# Shaping a nanobody interface against CyaY

The target is the iron-sulfur cluster assembly protein CyaY from Sutterellaceae.

Target sequence: MNQTLFIEKAEALLRKVEDSDALSMADADRSGNVLTIEFDSGEQIVINIQTPTEQVWLASRVTGGFHFSWDGEAWKDSDGEDFWSVLGRAASQLSGETVTFE

Starting nanobody, numbered sequentially rather than by an antibody scheme: EVQLVESGGGVVQPGGSLRLSCAASGFTVSDYDMSWVRQAPGKGPEWVSSIFSFVDVKMYADSVKGRFTISRDNSKNTLYLQMNSLRPEDTALYYCAKDFGDYEEAIRSSQGTLVTVSS

Co-folded model of the target and the binder:
């Protein structure tokens, strides 16, 4: 995947996260390549576009760090975990509510 | 002006340990994501580890997980890489980088610190 296409897909992903109604209980703040989702507890999920590796990274205290690559259909890590599944798991643990994405 | 000075490299036998240091000036280490990158002879740059500025989360390349630990000491404005159970394939010049960005800039802007793992 060329770098321009990667950037377009990664930015689209972060915009989908920002616009998601499923995260309405948290505050999303975007600054450049970093999207921070903060819960009432002060806990955060940090999502970061990593252009040199062509990956989107997700980090939280409850999940640790994940590296997602575009496989042509979805954002997957090296173990085959889907970005939205990991985000839902992290948000559910940090919010105390069930958070799922389509 | 931003400067990063790496140190702590050396020659060590397989299974040995080293601790690398990255002394920063011109910015506060705790305000930025910080990374270690390495370049083996004849190869391109390889990401090793990062520490995020806003959460206490550390990330590692699969090749070093369980053996390397990234950390920082904010009172000394210094980033560290503790390397244990070293292997010959860890032989490289090691560089630290401010933000996870252009590895070529990190390599151009400092000398790095050489780690050689050999018997």
């Amino acid at each position: 995947m060329n770098q321009t296409l990667f950037i377009e897909k990664a930015e689209a992903l972060l915009r989908k996260v920002e616009d998601s109604d499923a995260l309405s209980m948290a505050d999303a703040d975007r600054s450049g390549n970093v999207l921070t989702i903060e819960f009432d507890s002060g806990e955060q999920i940090v999502i970061n576009i990593q252009t040199p590796t062509e990956q989107v990274w997700l980090a939280s205290r409850v999940t640790g760090g994940f590296h997602f690559s575009w496989d042509g259909e979805a954002w997957k890590d090296s173990d085959g975990e889907d970005f939205w599944s990991v985000l839902g798991r992290a948000a559910s643990q940090l919010s105390g509510e069930t958070v799922t994405f389509e | 002006e931003v400067q990063l000075v790496e140190s702590g490299g050396g020659v060590v036998q397989p299974g040995g340990s080293l601790r690398l240091s990255c002394a920063a000036s011109g910015f506060t280490v705790s305000d930025y994501d910080m990374s270690w990158v390495r370049q083996a002879p004849g190869k391109g740059p390889e990401w090793v580890s990062s520490i995020f500025s806003f959460v206490d989360v550390k990330m590692y390349a699969d090749s070093v997980k369980g053996r390397f630990t990234i950390s920082r000491d904010n009172s000394k404005n210094t980033l560290y890489l503790q390397m244990n159970s070293l292997r010959p394939e860890d032989t490289a010049l090691y560089y630290c980088a401010k933000d996870f960005g252009d590895y070529e800039e990190a390599i151009r802007s400092s000398q790095g610190t050489l780690v050689t793992v050999s018997s």

Every structure and every change in binding described here is a prediction, not a measurement.

## The CDR2 loop and its flanking strands

The first mutant carries M59Q. In the starting design, our initial template, binder M59 lies against target W57, G65 and H67. Predicted binding after M59Q is worse than that of the template, so methionine stays. No reliable pose emerges, but glutamine has a similar length to methionine, which suggests that its polar amide is a poorer partner for the target's rings.

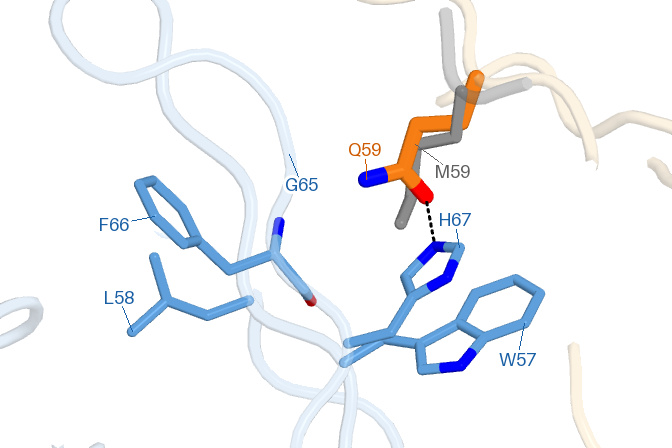
M59Q beside target W57, G65 and H67, with the old side chain in gray, the new one in orange and target residues in blue. Each close-up shows one of several predicted models, with close polar atoms joined by dashes; the text counts only contacts that most of the models share.

F54P replaces a binder phenylalanine that only grazes target Q44. The mutation weakens modelled binding and is set aside. The mutant cannot be placed with confidence. Since the ring has little contact to lose, the likelier cause is proline itself, which restricts the loop's backbone and removes an amide hydrogen.

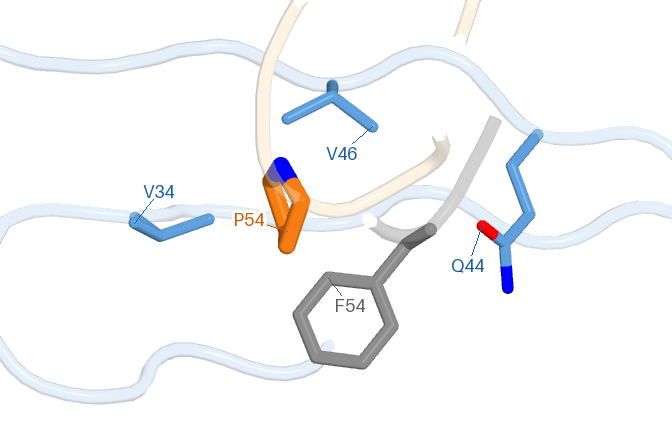
F54P near target V34, Q44 and V46.

F52Q/V55N/M59L changes three binder contacts: F52 rests on target V46, W57 and A59, V55 on Q44, and M59 on W57, G65 and H67. Should these mutations be made, recognition of the target is expected to deteriorate, so the template stands. The bound arrangement is uncertain. Trading two hydrophobic side chains for amides may make the surface harder to bury, though no single mutation can be blamed.

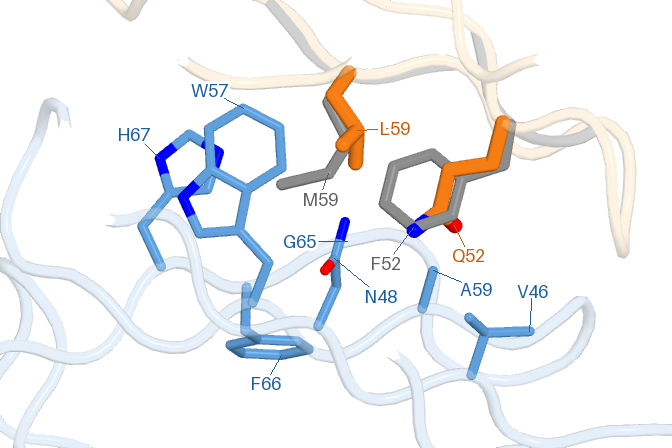
F52Q and M59L laid onto the template's pose, near target V46, W57, A59 and H67.

F54I puts a branched aliphatic side chain in place of the ring that grazes target Q44. Compared with the template, it is predicted to enhance affinity, and it is carried forward. I54 packs against target V46, and elsewhere binder D62 gains a hydrogen bond to target S78. Isoleucine probably fits against the valine more readily than phenylalanine does, and the added bond may reflect a small shift of the whole nanobody.

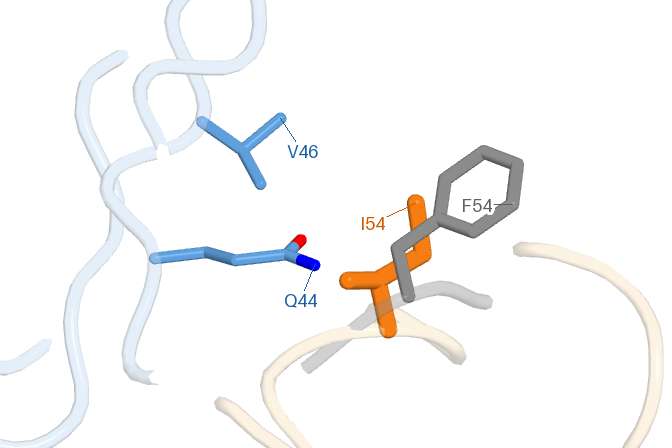
F54I with target Q44 and V46.

F52L shrinks the binder side chain that spans target V46, W57 and A59. Computed binding is better than that of the template, and L52 joins I54 in the new template. Leucine keeps only the contact with W57, so the contacts alone do not explain the gain. Perhaps a smaller side chain that is still hydrophobic lets its neighbours settle: binder V55 now reaches target V46 and A59 as well as Q44.

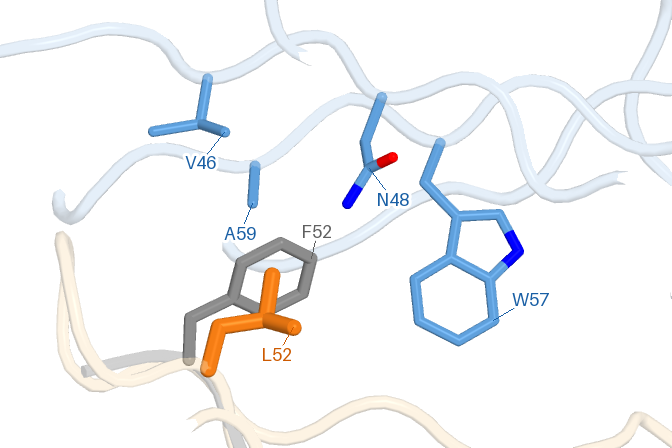
F52L among target V46, N48, W57 and A59.

L52F/V55M/V57Y enlarges three binder residues. L52 touches target W57, V55 meets Q44, V46 and A59, and V57 lies over A59, S60 and G64. The combination greatly weakens predicted binding and is dropped. There is no dependable pose to inspect, but crowding is plausible. Alanine, serine and glycine let a binder come close to the target's backbone, which may leave little room for so much added bulk.

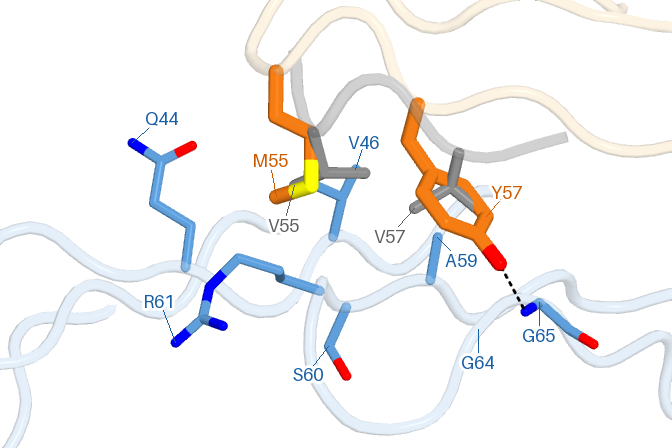
V57Y and V55M near target Q44, V46, A59, S60 and G64.

## CDR2 and CDR3 across the target's sheet

I54Y/V55L/F100T alters both loops. Binder I54 contacts target V46, V55 contacts Q44, V46 and A59, and F100 in CDR3 leans on Q50 and W57. With these mutations made, recognition is predicted to improve, and this mutant becomes the template.

Y54 hydrogen-bonds to the backbone of target Q44 and covers Q44, V46 and A59, the patch previously held by V55, while L55 lies against target R61. T100 keeps the contact with W57 and forms a hydrogen bond to Q50. Tyrosine and threonine each pair a packing surface with a hydroxyl, which probably suits a sheet that mixes polar and nonpolar groups. This mutant alone cannot apportion the credit.

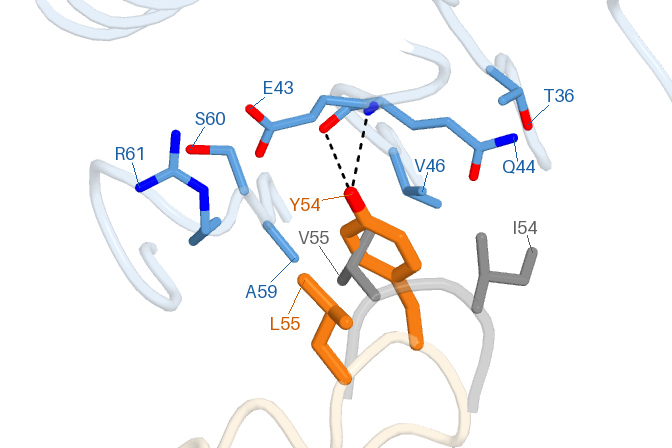
I54Y and V55L with target Q44, V46, A59 and R61.

Y54I/V57F/E105D replaces the tyrosine bonded to target Q44, the valine now resting on target A59 and G64, and a CDR3 glutamate with no lasting target contact. Relative to the template, it is predicted to reduce affinity sharply, and it is not kept. I54 touches only V46, without the hydrogen bond, and binder L55 leaves R61. F57 spreads over target V46, A59 and S60, while D105 still has no steady partner. The new ring apparently takes over some of the tyrosine's ground without making up for it.

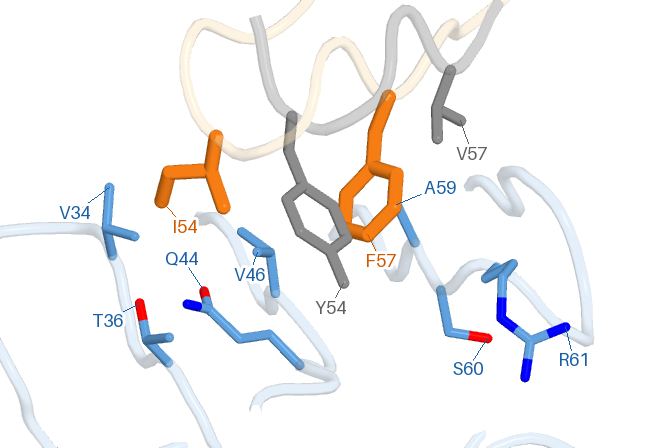
V57F and Y54I near target Q44, V46, A59, S60 and R61.

S50W/L52I/M59L changes three binder residues that all touch target W57, with M59 also lying along G65, F66 and H67. Modelled binding is far worse than that of the template, which is retained. The mutant has no trustworthy pose. A large indole and two differently branched side chains may spoil the fit around W57, but their effects cannot be separated here.

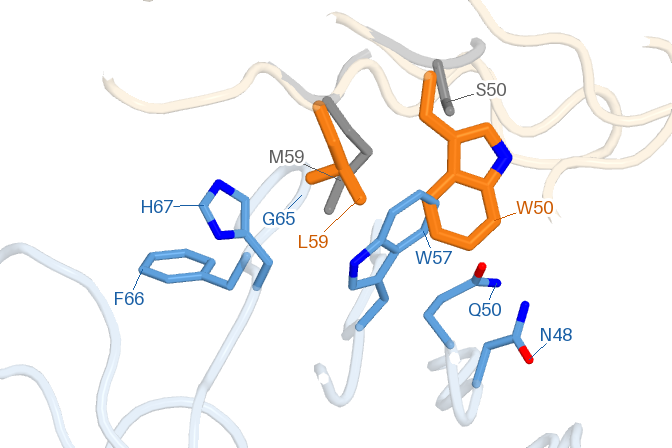
M59L and S50W laid onto the template's pose, near target Q50, W57, F66 and H67.

## The patches around target V46 and W57

Y54I, now alone, removes the binder tyrosine that covers target Q44, V46 and A59 and bonds to the Q44 backbone. It weakens predicted binding, so Y54 stays. Isoleucine retains only V46, and binder L55 again loses R61. This isolates a contribution from tyrosine when L55 and T100 are present. The loss is also milder than with Y54I/V57F/E105D, implying an added cost there, more likely from V57F because it lies in the interface.

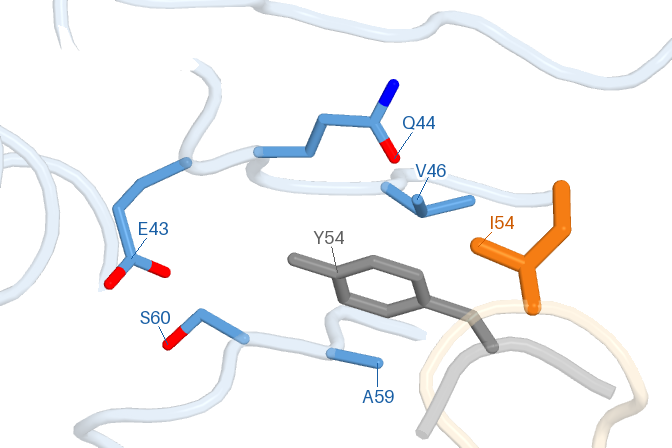
Y54I beside target Q44, V46 and A59.

Y54T exchanges the same tyrosine, with its bond to target Q44, for a short side chain that also has a hydroxyl. Should it be made, recognition is expected to deteriorate, and the template is unchanged. T54 touches V46 but makes no hydrogen bond to the target, while binder L55 moves from R61 to A59 and S60. A hydroxyl seems useful here only on a side chain long enough to deliver it.

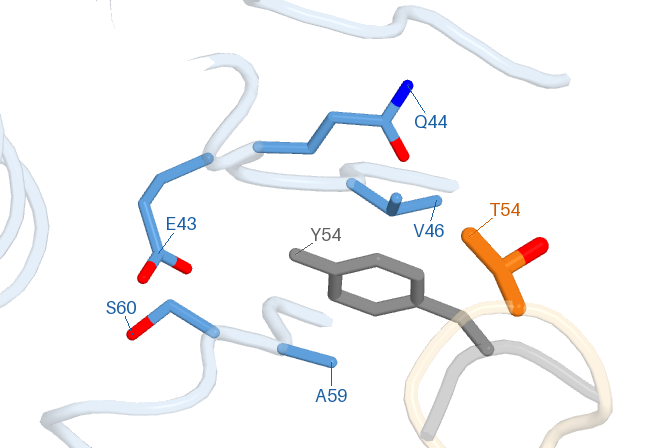
Y54T with target Q44, V46, A59 and S60.

In L52F/L55D/V57Y, the outgoing binder residues are L52 on target W57, L55 on R61, and V57 on A59 and G64. Compared with the template, the mutant is predicted to reduce affinity greatly, and it is discarded. Aspartate could in principle pair with R61, but no credible pose supports that. L52F and V57Y also occur together in the earlier L52F/V55M/V57Y, so suspicion falls on the two rings, without singling out either.

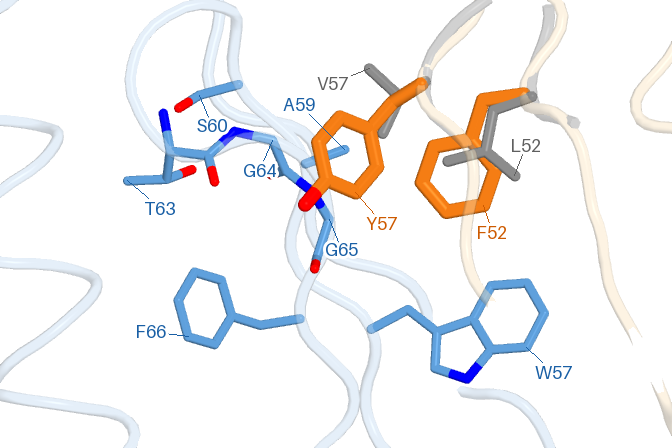
V57Y and L52F laid onto the template's pose, near target W57, A59, S60 and G64.

S50D introduces a charge where the small binder serine sits against target W57. Predicted binding is far worse than that of the template, so serine remains. The complex cannot be modelled with confidence. A carboxylate is both larger than a hydroxyl and more costly to strip of water, and either property could count against it beside the indole.

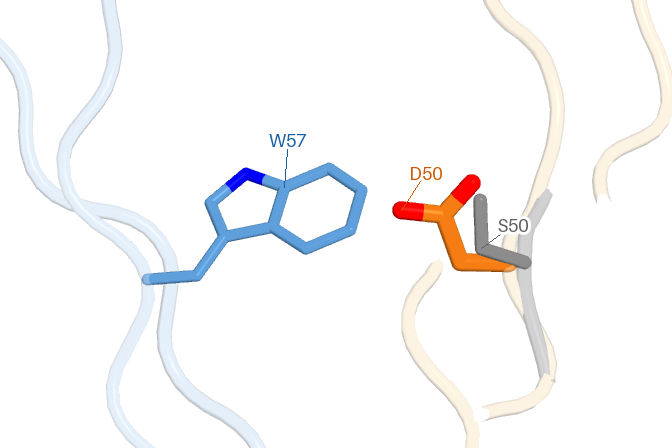
S50D laid onto the template's pose beside target W57.

S50W swaps the same serine, next to target W57, for a large aromatic residue. It severely weakens computed binding and is not adopted. No convincing pose shows the two tryptophans stacking, and there is probably no space for a second indole. This mutation is thus enough to produce a large loss like that of S50W/L52I/M59L, which leaves the effects of L52I and M59L unresolved.

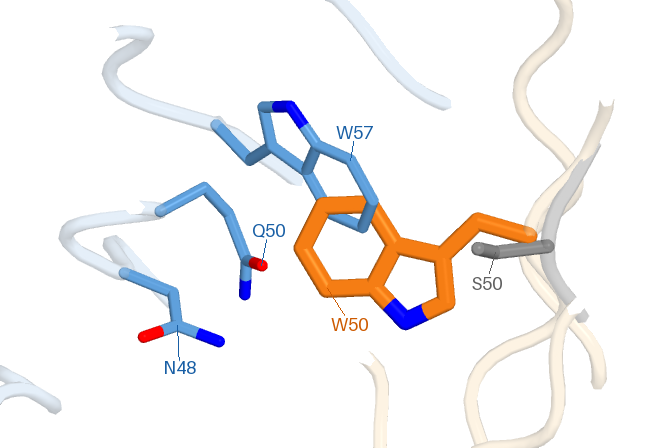
S50W laid onto the template's pose, near target N48, Q50 and W57.

Y54V puts a small hydrophobic residue in place of the tyrosine spanning target Q44, V46 and A59. If it is made, recognition is predicted to decline, so the template keeps Y54. Valine contacts only V46, and binder L55 trades R61 for S60. Isoleucine, threonine and valine therefore behave alike: each reaches V46, but apparently none can bridge the wider patch or support L55 in its place against R61.

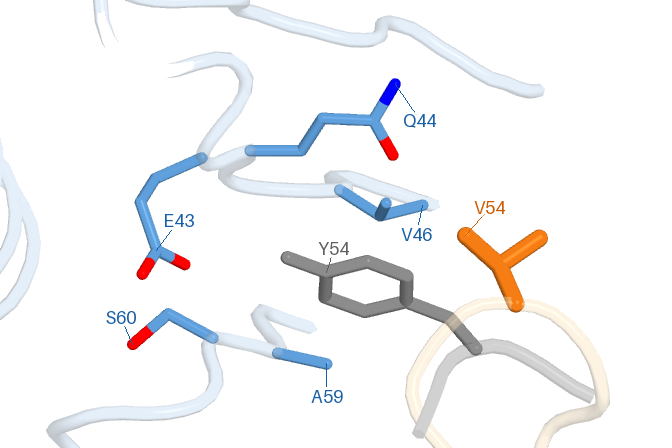
Y54V near target Q44, V46, A59 and S60.

S50I places a medium-sized aliphatic side chain where binder serine meets target W57. Against the template, it is predicted to cut affinity steeply, and S50 is retained. Once more the pose is uncertain. Because charged, aromatic and aliphatic replacements all fare badly and all are larger than serine, limited space is the simplest explanation, although a role for the serine hydroxyl is not excluded.

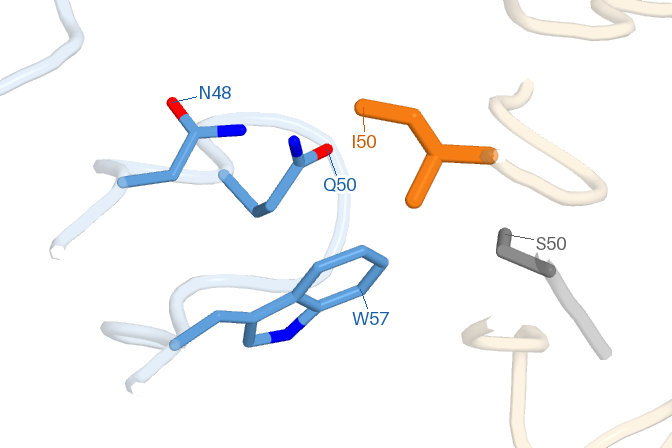
S50I with target N48, Q50 and W57.

## CDR3 beside target P52

G101W adds an indole to a binder glycine that only brushes P52, in a helical part of the target. Predicted binding is on par with that of the template, so glycine stays. W101 does pack against P52, which binder Y103 already contacts in the template. Any benefit from the extra packing may be offset by the cost of fitting a large residue into a glycine position.

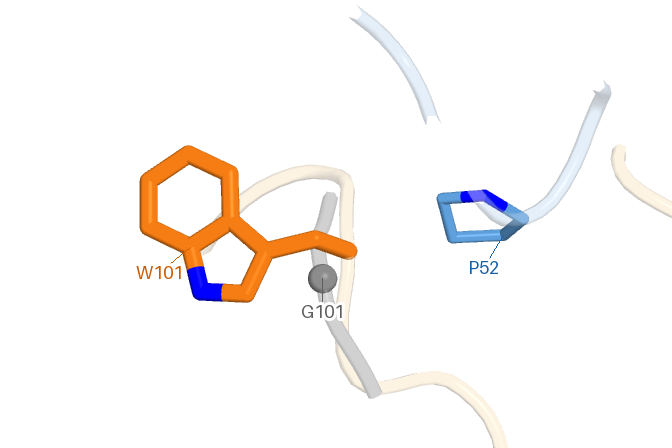
G101W beside target P52.

## What CyaY wants from a binder

The best design of the series is the template established by I54Y/V55L/F100T. It differs from the start by F52L/F54Y/V55L/F100T, its predicted binding is far better, and its interface is modelled with confidence.

Final sequence: EVQLVESGGGVVQPGGSLRLSCAASGFTVSDYDMSWVRQAPGKGPEWVSSILSYLDVKMYADSVKGRFTISRDNSKNTLYLQMNSLRPEDTALYYCAKDTGDYEEAIRSSQGTLVTVSS

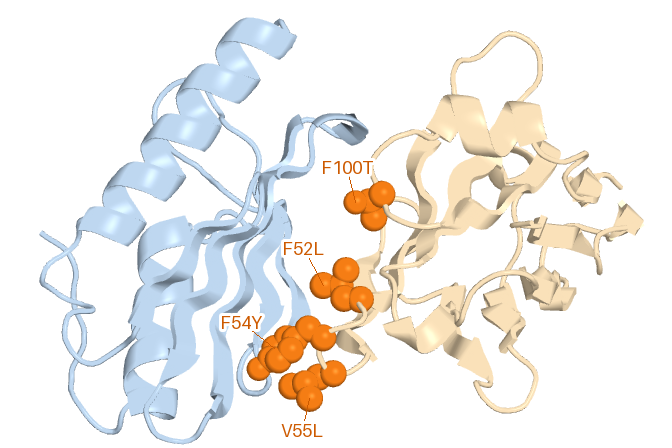
The whole final complex, with the target in pale blue, the binder in pale orange and the side chains that differ from the start as orange spheres.

The predictions favor a binder that closely surrounds target W57, using W47, S50, L52, M59 and T100. They prefer a small serine at 50, leucine over phenylalanine at 52, and methionine over glutamine at 59. On the adjoining patch they favor tyrosine at 54, which covers target Q44, V46 and A59 and bonds to the Q44 backbone, along with a compact valine at 57 over A59 and G64.

Binder L55 against target R61 and T100 bonded to Q50 belong to the favored combination, though neither mutation is tested alone. The modelled interface also includes hydrogen bonds from the binder's Y60 backbone to target H67 and from D62 to S78, plus Y103 against P52. Like W47, these positions are never varied.

The predictions disfavor bulk or negative charge at binder position 50, proline or short branched residues at 54, and combinations that put an aromatic ring at 57, and they show no gain from tryptophan at 101. Overall, they favor modest side chains at 50, 52 and 57, where the fit appears close, and a long, hydrogen-bonding aromatic at 54, where the target's backbone is within reach.